Side-chain changes in a minibinder designed against an anti-sigma regulatory factor

The target is the anti-sigma regulatory factor (Ser/Thr protein kinase) from Stella.

Target sequence: MPAIVLPAEPASVSRLWDWLEVELAHLDLDATRRDAIRLCAEEIATNIVTHAYPDGPAGAQFTVGLDAGPPVALTFEDAGIAFDPTAHQAVPAAGRAEDLDIGGVGIRLVRGFAQGMAYGRAGGTNRLRLTFS

Starting binder sequence: MSEEERNKLRSKFVKDFMKKASKKLEAIYELRKRPKSPESEKKIQELVKEVRKMAAEYIEENEDKYELIVKR

The predicted pose of the binder on its target:
Amino acid sequence: MPAIVLPAEPASVSRLWDWLEVELAHLDLDATRRDAIRLCAEEIATNIVTHAYPDGPAGAQFTVGLDAGPPVALTFEDAGIAFDPTAHQAVPAAGRAEDLDIGGVGIRLVRGFAQGMAYGRAGGTNRLRLTFS
Amino acid sequence: MSEEERNKLRSKFVKDFMKKASKKLEAIYELRKRPKSPESEKKIQELVKEVRKMAAEYIEENEDKYELIVKR
Repeated sequence: MPAIVLPAEPASVSRLWDWLEVELAHLDLDATRRDAIRLCAEEIATNIVTHAYPDGPAGAQFTVGLDAGPPVALTFEDAGIAFDPTAHQAVPAAGRAEDLDIGGVGIRLVRGFAQGMAYGRAGGTNRLRLTFS
Repeated sequence: MSEEERNKLRSKFVKDFMKKASKKLEAIYELRKRPKSPESEKKIQELVKEVRKMAAEYIEENEDKYELIVKR
């Protein structure tokens, strides 16, 4: 399945949006599902580039994969600090108040719009899978 | 509530929001069809942030439905 590797920097969020538009156009999805996938991807990617590397990215990257399904799924991988978005009211270890407010709102969006969320961490890699029925 | 009933509720919840956000989403799509420029990229990011804010407000206004959707 297609995947993209992006630098952990703010410009990558816009690049992810563009990449998803191309990749989702290959799938037979209704507009509502397609928009939900893009918004959830925006929130997760923003969280990674904002929170995963509190001392700066130093060339760090993250990966986004799109599984055509069924069910359609997004997979995110990064090697930043541990952050489990499935934990209720999780506070990032190095979070700032403004970042916490933004991240908290974004995670609630993902929890409501994605059918499923599964988080794991192994070997220093965060892995998050979102499913959309 | 069954898993099927919760999925139907989620689908309606998401569809109703996307209808409210449709003009902004359409504006984003139209800007992306044009040649890239620093100005268009900035405008796209502003519109995306506005849609995110709309979603946050929508969730707060519909908290009871939201809690049913995310409840396990």

All structures and binding effects described here are computed, and only experiments could confirm them.

The first step changes the binder's Arg52 to Tyr and Tyr66 to Leu, both in its second helix. Arg52 forms a salt bridge with the target's Glu43, while Tyr66 lies against target Arg108 and Gly112 and hydrogen-bonds to the Arg108 backbone. The variant is a far poorer predicted binder than the starting design, which remains the baseline. No reliable bound arrangement emerges, so neither change can be singled out.

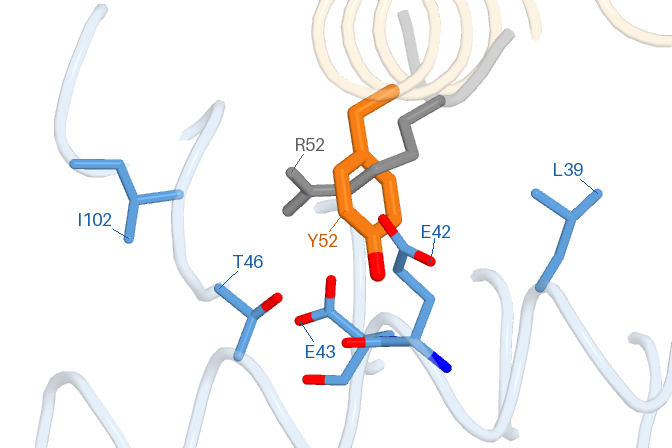
Arg52 to Tyr near target Leu39, Glu42 and Glu43, with the old side chain gray, the new one orange and target residues blue. Only one of the repeated predictions is pictured each time, with dashes for its possible hydrogen bonds; the discussion ignores those that don't recur across predictions.

The same binder residues are next changed differently, Arg52 to Asn and Tyr66 to Trp. This pair is computed to be strongly unfavorable and is dropped. Asn52 hydrogen-bonds to the target's Glu43, and Trp66 spreads across Arg108, Leu109, Gly112 and Phe113 without the backbone hydrogen bond. Broader contact may not make up for the lost polar interactions.

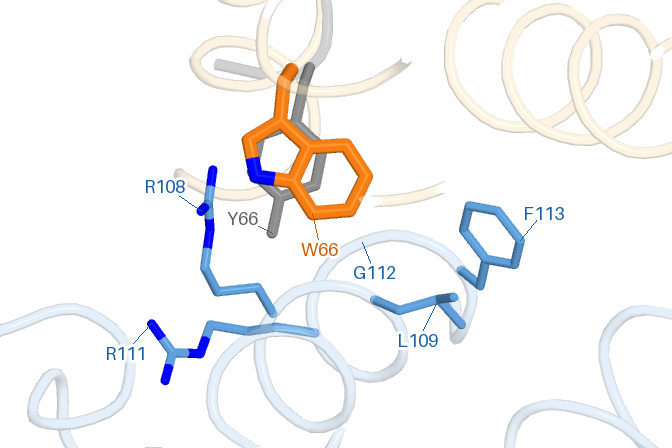
Tyr66 to Trp near target Arg108, Leu109, Gly112 and Phe113.

Step 3 changes Tyr29 to Asp in the first helix, where the tyrosine rests on target Trp17 and Arg38 and hydrogen-bonds to Asp35 and Arg38. The result is a better predicted binder and becomes the baseline. Asp29 forms a salt bridge with Arg38, although it also approaches the like-charged Glu21. The gain could come from the new pairing or simply from removing a bulky ring.

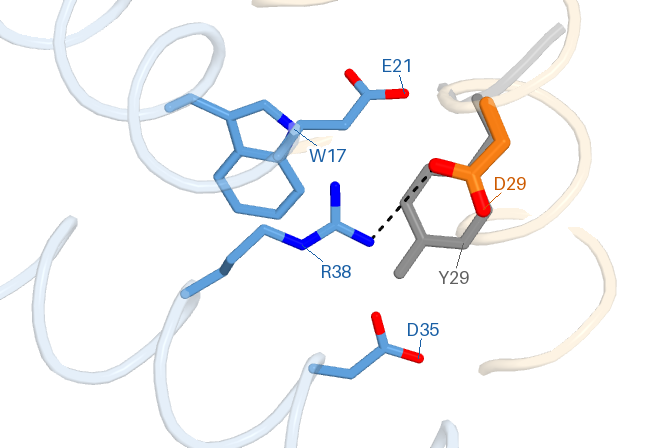
Tyr29 to Asp near target Trp17, Glu21, Asp35 and Arg38.

Near the binder's C-terminus, Ile69 to Pro replaces a residue that only grazes the target's Gly112. The change is computed to be highly unfavorable and is not kept. The complex cannot be modelled with confidence. Proline lacks the backbone NH that a helix uses, so it may distort the segment carrying Tyr66.

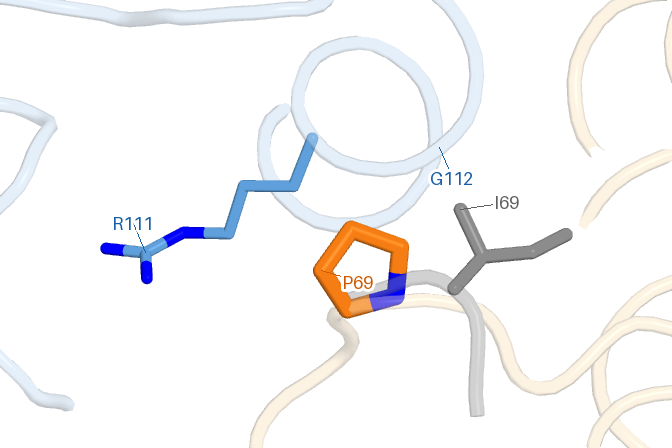
Ile69 to Pro near target Arg111 and Gly112.

Step 5 combines Ser11 to Gly with Val48 to Met. Ser11 has no stable contact with the target, whereas Val48, in the second helix, touches its Trp17 and Glu42. Together the changes are computed to be favorable, and both enter the baseline. Gly11 makes no lasting contact and Met48 lies against Glu42, while hydrogen bonds appear from binder Asp29 to target Trp17 and from binder Arg32 to target Ser14. Flexible methionine may let the helices settle differently, but its effect cannot be separated from that of glycine.

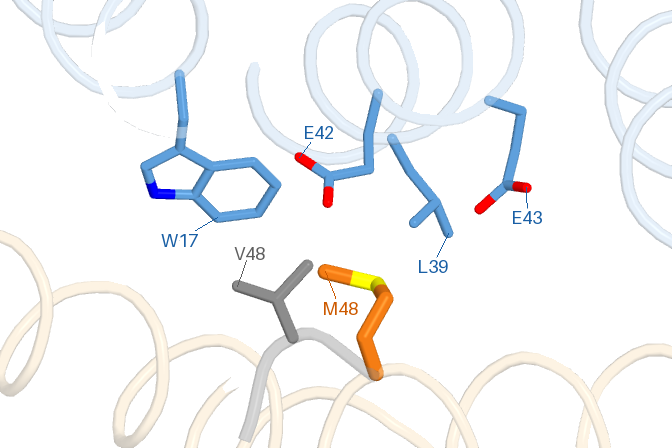
Val48 to Met near target Trp17, Leu39 and Glu42.

Val51 to Ala and Ile59 to Leu follow, at second-helix positions that touch the target's Leu39 and Arg108, respectively. This variant is a poorer predicted binder and is set aside. Leu59 still meets Arg108, but Ala51 no longer reaches Leu39. That lost hydrophobic contact is a plausible cause, though neither change is tested alone.

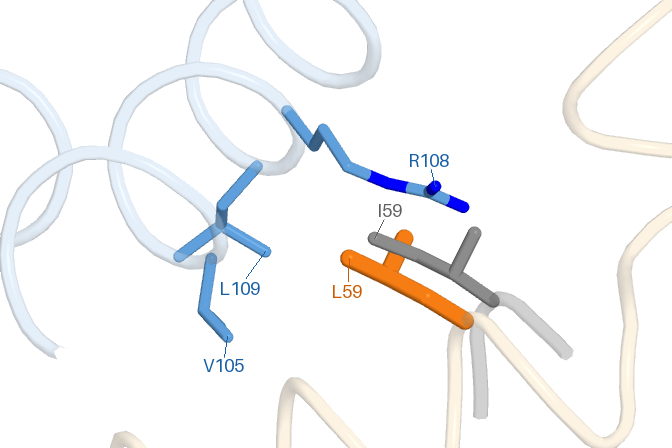
Ile59 to Leu near target Val105, Arg108 and Leu109.

Step 7 tests Arg52 to Tyr by itself, again replacing the salt-bridge partner of the target's Glu43. It is computed to be strongly unfavorable, and Arg52 stays. The tyrosine instead hydrogen-bonds to the backbone of target Leu39 and presses against Gly106 and Leu109. A rigid ring may fit poorly beside this acidic surface despite its new contacts.

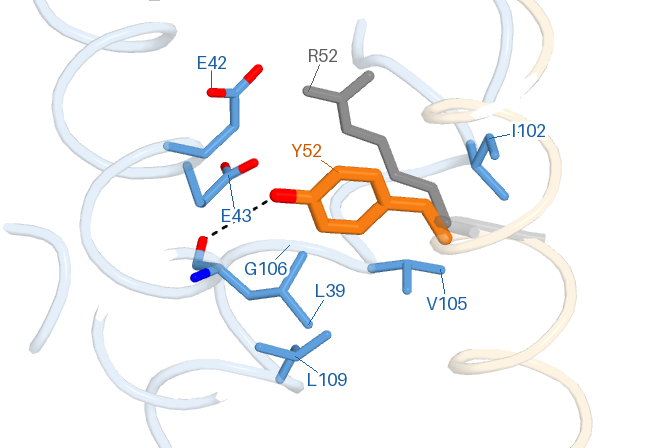
Arg52 to Tyr near target Leu39, Glu43, Gly106 and Leu109.

In the first helix, Lys15 to Leu is paired with Arg32 to His. Lys15 brushes the target's Thr32, and Arg32 contacts its Ser14 and Trp17 and forms a salt bridge with Glu42. The pair is computed to be roughly neutral, leaving the baseline unchanged. Leu15 settles on Thr32, and His32 keeps contact with Ser14 and Trp17 while hydrogen-bonding to Asp18. Binder Arg52 takes over the pairing with Glu42, so gains and losses may cancel.

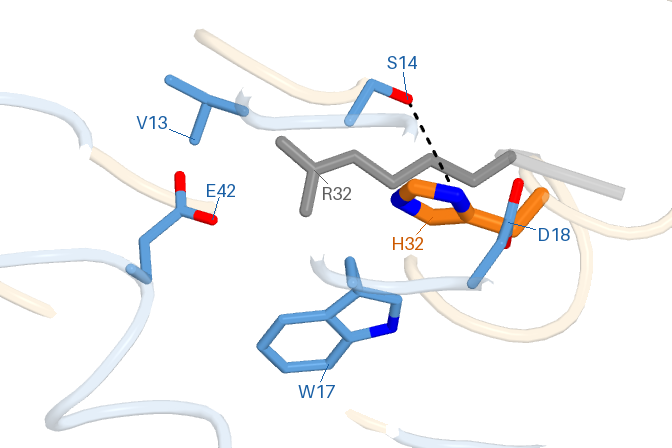
Arg32 to His near target Ser14, Trp17, Asp18 and Glu42.

Step 9 changes Val14 to Ile and Ala21 to Val, also in the first helix. Val14 touches the target's Phe113, while Ala21 has no consistent target contact. The design is a better predicted binder and is adopted as the baseline. Ile14 stays on Phe113, Val21 remains out of contact, and binder Phe17 now reaches target Leu109. Slightly larger hydrophobic side chains may tighten local packing, though the credit belongs to the pair.

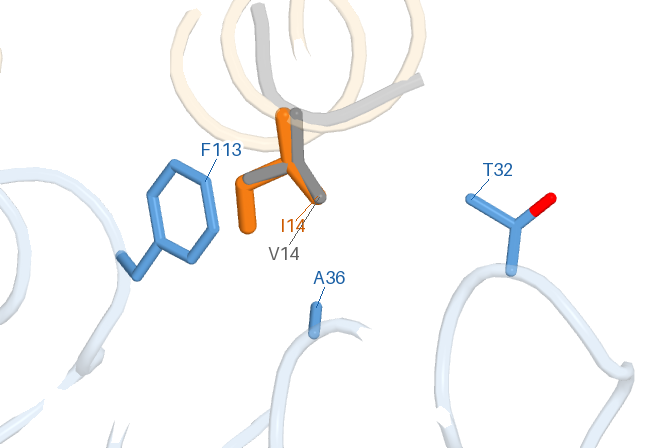
Val14 to Ile near target Thr32, Ala36 and Phe113.

Arg10 to Ala and Tyr66 to Ser shorten residues on both helices. Arg10 lies on target Phe113 and Gln115, and Tyr66 still contacts Arg108 and Gly112. A far poorer predicted binder results, and both changes are discarded. Ala10 only skims Gln115, Ser66 only skims Gly112, and the backbone hydrogen bond is gone. The small side chains probably leave this part of the target uncovered.

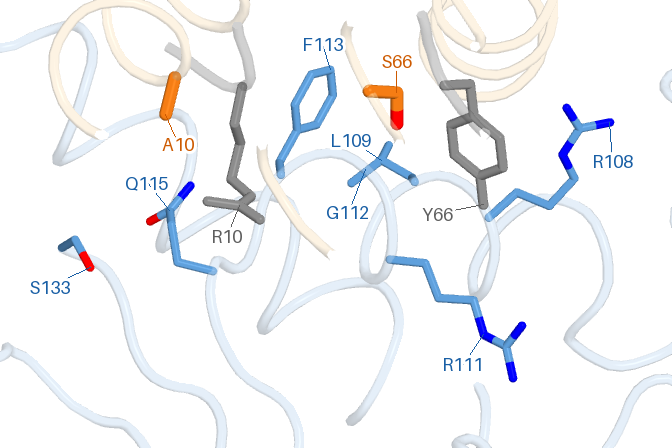
Arg10 to Ala and Tyr66 to Ser near target Arg108, Gly112, Phe113 and Gln115.

Step 11 changes Asp29 to Trp, replacing a residue that hydrogen-bonds to target Trp17 and pairs with Arg38. This is computed to be unfavorable, so Asp29 is retained. Trp29 rests on Trp17 with neither polar interaction, and binder Lys33 loses its salt bridge with target Glu21. Together with the earlier tyrosine, this suggests that large rings suit the position poorly.

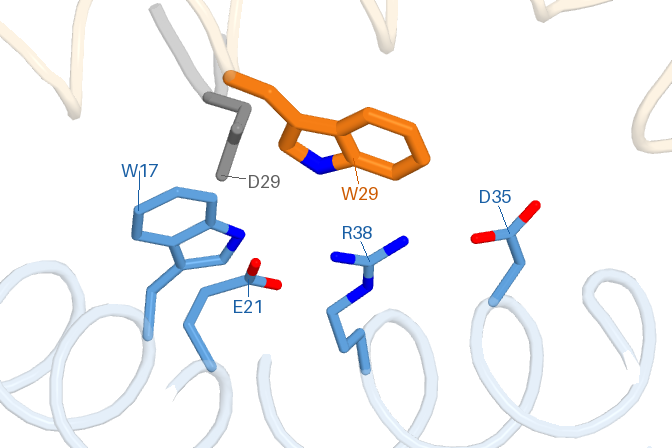
Asp29 to Trp near target Trp17, Glu21 and Arg38.

Met48 to Asn and Ile69 to Gln then place amides where the binder touches target Glu42 and Gly112, respectively. The variant is a much poorer predicted binder and is not carried forward. It has no dependable bound structure. Loss of nonpolar packing at either position could be responsible.

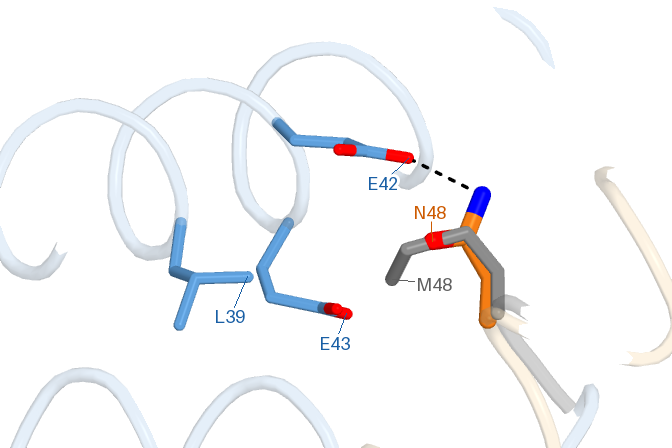
Met48 to Asn near target Leu39, Glu42 and Glu43.

Step 13 combines Glu41 to Gln with Arg52 to Asp. Glu41 lightly touches the target's Ser14, and Arg52 holds its salt bridge with Glu43. Predicted binding is about the same, and the baseline stands. Gln41 has no stable contact, and Asp52 sits near the like-charged Glu43. The contacts do not explain this tolerance, but it suggests that the salt bridge is dispensable and that tyrosine's penalty comes from its bulk.

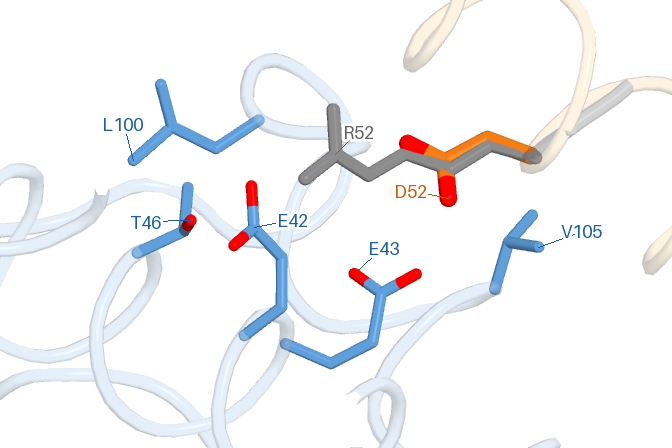
Arg52 to Asp near target Glu42, Glu43 and Thr46.

Lys33 to Asp and Tyr66 to Ile alter the partner of target Glu21 and the ring lying on target Arg108 and Gly112. The combination is computed to be highly unfavorable and is dropped. Asp33 puts a negative charge beside Glu21, while Ile66 hardly reaches Arg108 and lacks the backbone hydrogen bond. Either could contribute.

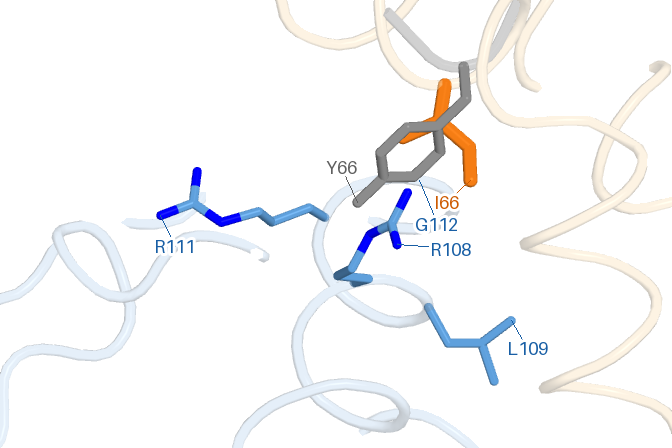
Tyr66 to Ile near target Arg108, Leu109 and Gly112.

Step 15 changes Glu3 to Asp and Asp29 to Asn. Glu3 has only marginal contact with target Gln115, and Asp29 binds Trp17 and Arg38 while lying near the acidic Asp18 and Glu21. The pair is computed to be essentially neutral and is not adopted. Asp3 makes no lasting contact, and Asn29 hydrogen-bonds to Trp17, Glu21 and Arg38. The amide may trade the salt bridge for relief from charge repulsion.

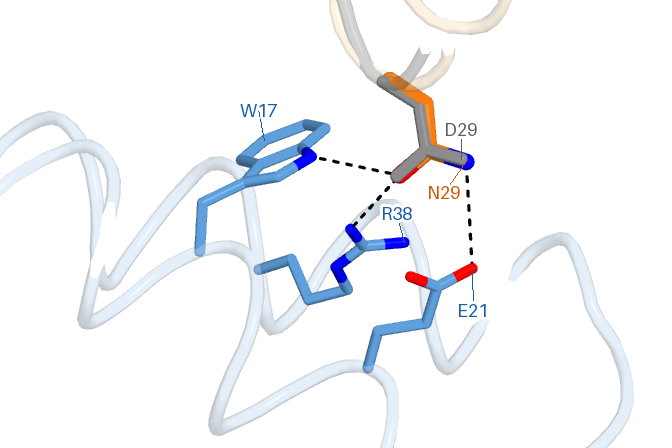
Asp29 to Asn near target Trp17, Glu21 and Arg38.

Tyr66 to Lys, made alone, replaces the ring that covers target Arg108 and Gly112 and bonds to the Arg108 backbone. The design is a far poorer predicted binder, and Tyr66 stays. Lys66 finds no stable contact, and binder Ile69 and Val70 lose their hold on target Gly112 and Arg111. The tyrosine appears to anchor this end of the helix, and a positive charge near the target's arginines may add to the penalty.

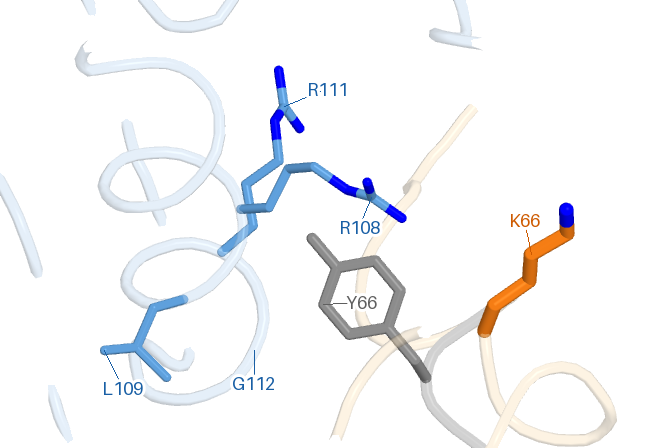
Tyr66 to Lys near target Arg108, Arg111 and Gly112.

Step 17 changes Asp29 to Gly, removing the side chain that engages target Trp17 and Arg38. The variant is a comparable predicted binder, and the baseline is kept. Gly29 only grazes Trp17, which binder Leu25 now contacts. The earlier gain at position 29 therefore probably owes more to removing the tyrosine than to forming a salt bridge.

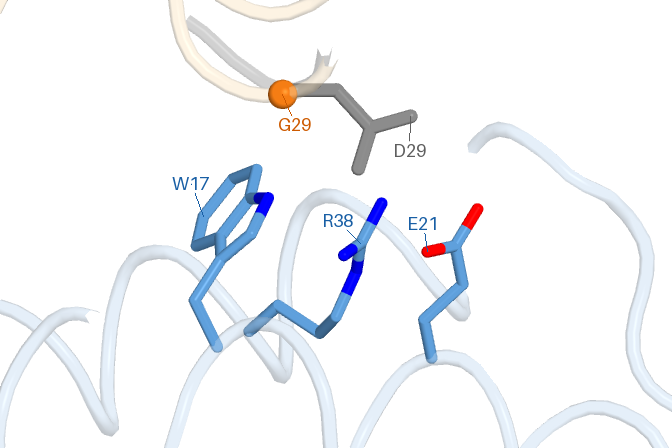
Asp29 to Gly near target Trp17, Glu21 and Arg38.

Asn7 to Asp is paired with Met48 to His. Asn7 brushes the target's Gln115 and Ser133, and Met48 lies against its Glu42. The pair is computed to be unfavorable and is not retained. Asp7 remains peripheral, and His48 touches Trp17 and hydrogen-bonds to Glu42, while binder Arg32 loses its salt bridge with Glu42. Histidine may compete for that carboxylate, although its effect is not isolated.

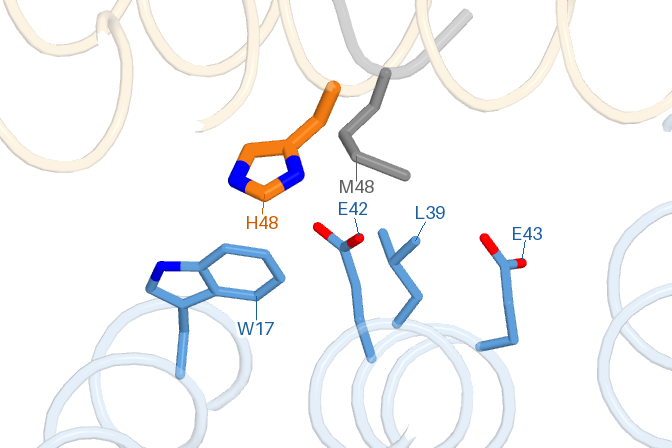
Met48 to His near target Trp17, Leu39 and Glu42.

The best design overall is the baseline from step 9, carrying Ser11 to Gly, Val14 to Ile, Ala21 to Val, Tyr29 to Asp and Val48 to Met. It is a far better predicted binder than the starting design, and its interface is modelled with confidence.

Final binder sequence: MSEEERNKLRGKFIKDFMKKVSKKLEAIDELRKRPKSPESEKKIQELMKEVRKMAAEYIEENEDKYELIVKR

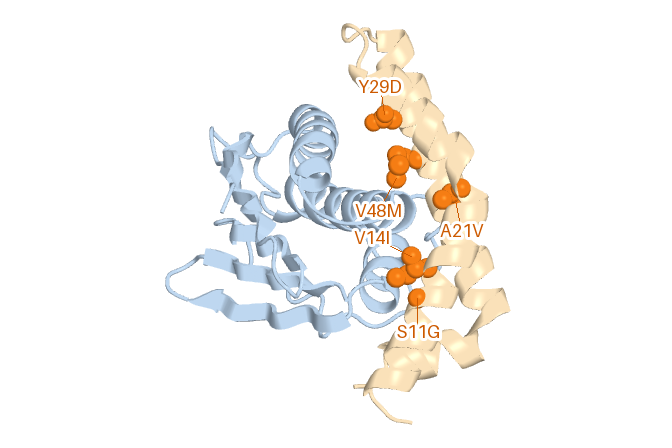
The whole final complex, with the target pale blue, the binder pale orange and side chains that differ from the start as orange spheres.

Against this target, the predictions favor a hydrophobic binder face, with Phe13, Ile14, Phe17 and Met18 around target Phe113, Val51 on Leu39 and Ala55 on Leu109. They also favor tyrosine at binder position 66, combining ring packing with a hydrogen bond to the target's Arg108 backbone, and an intact helix through Ile69 and Val70. Position 29, beside target Trp17 and Arg38, does best with a small residue such as Asp, Asn or Gly. Methionine is preferred at position 48, on evidence from paired changes only. The salt bridges made by binder residues 29, 32 and 52 appear replaceable. The changes to avoid are large aromatic rings at 29 or 52, proline at 69 and the loss of Tyr66.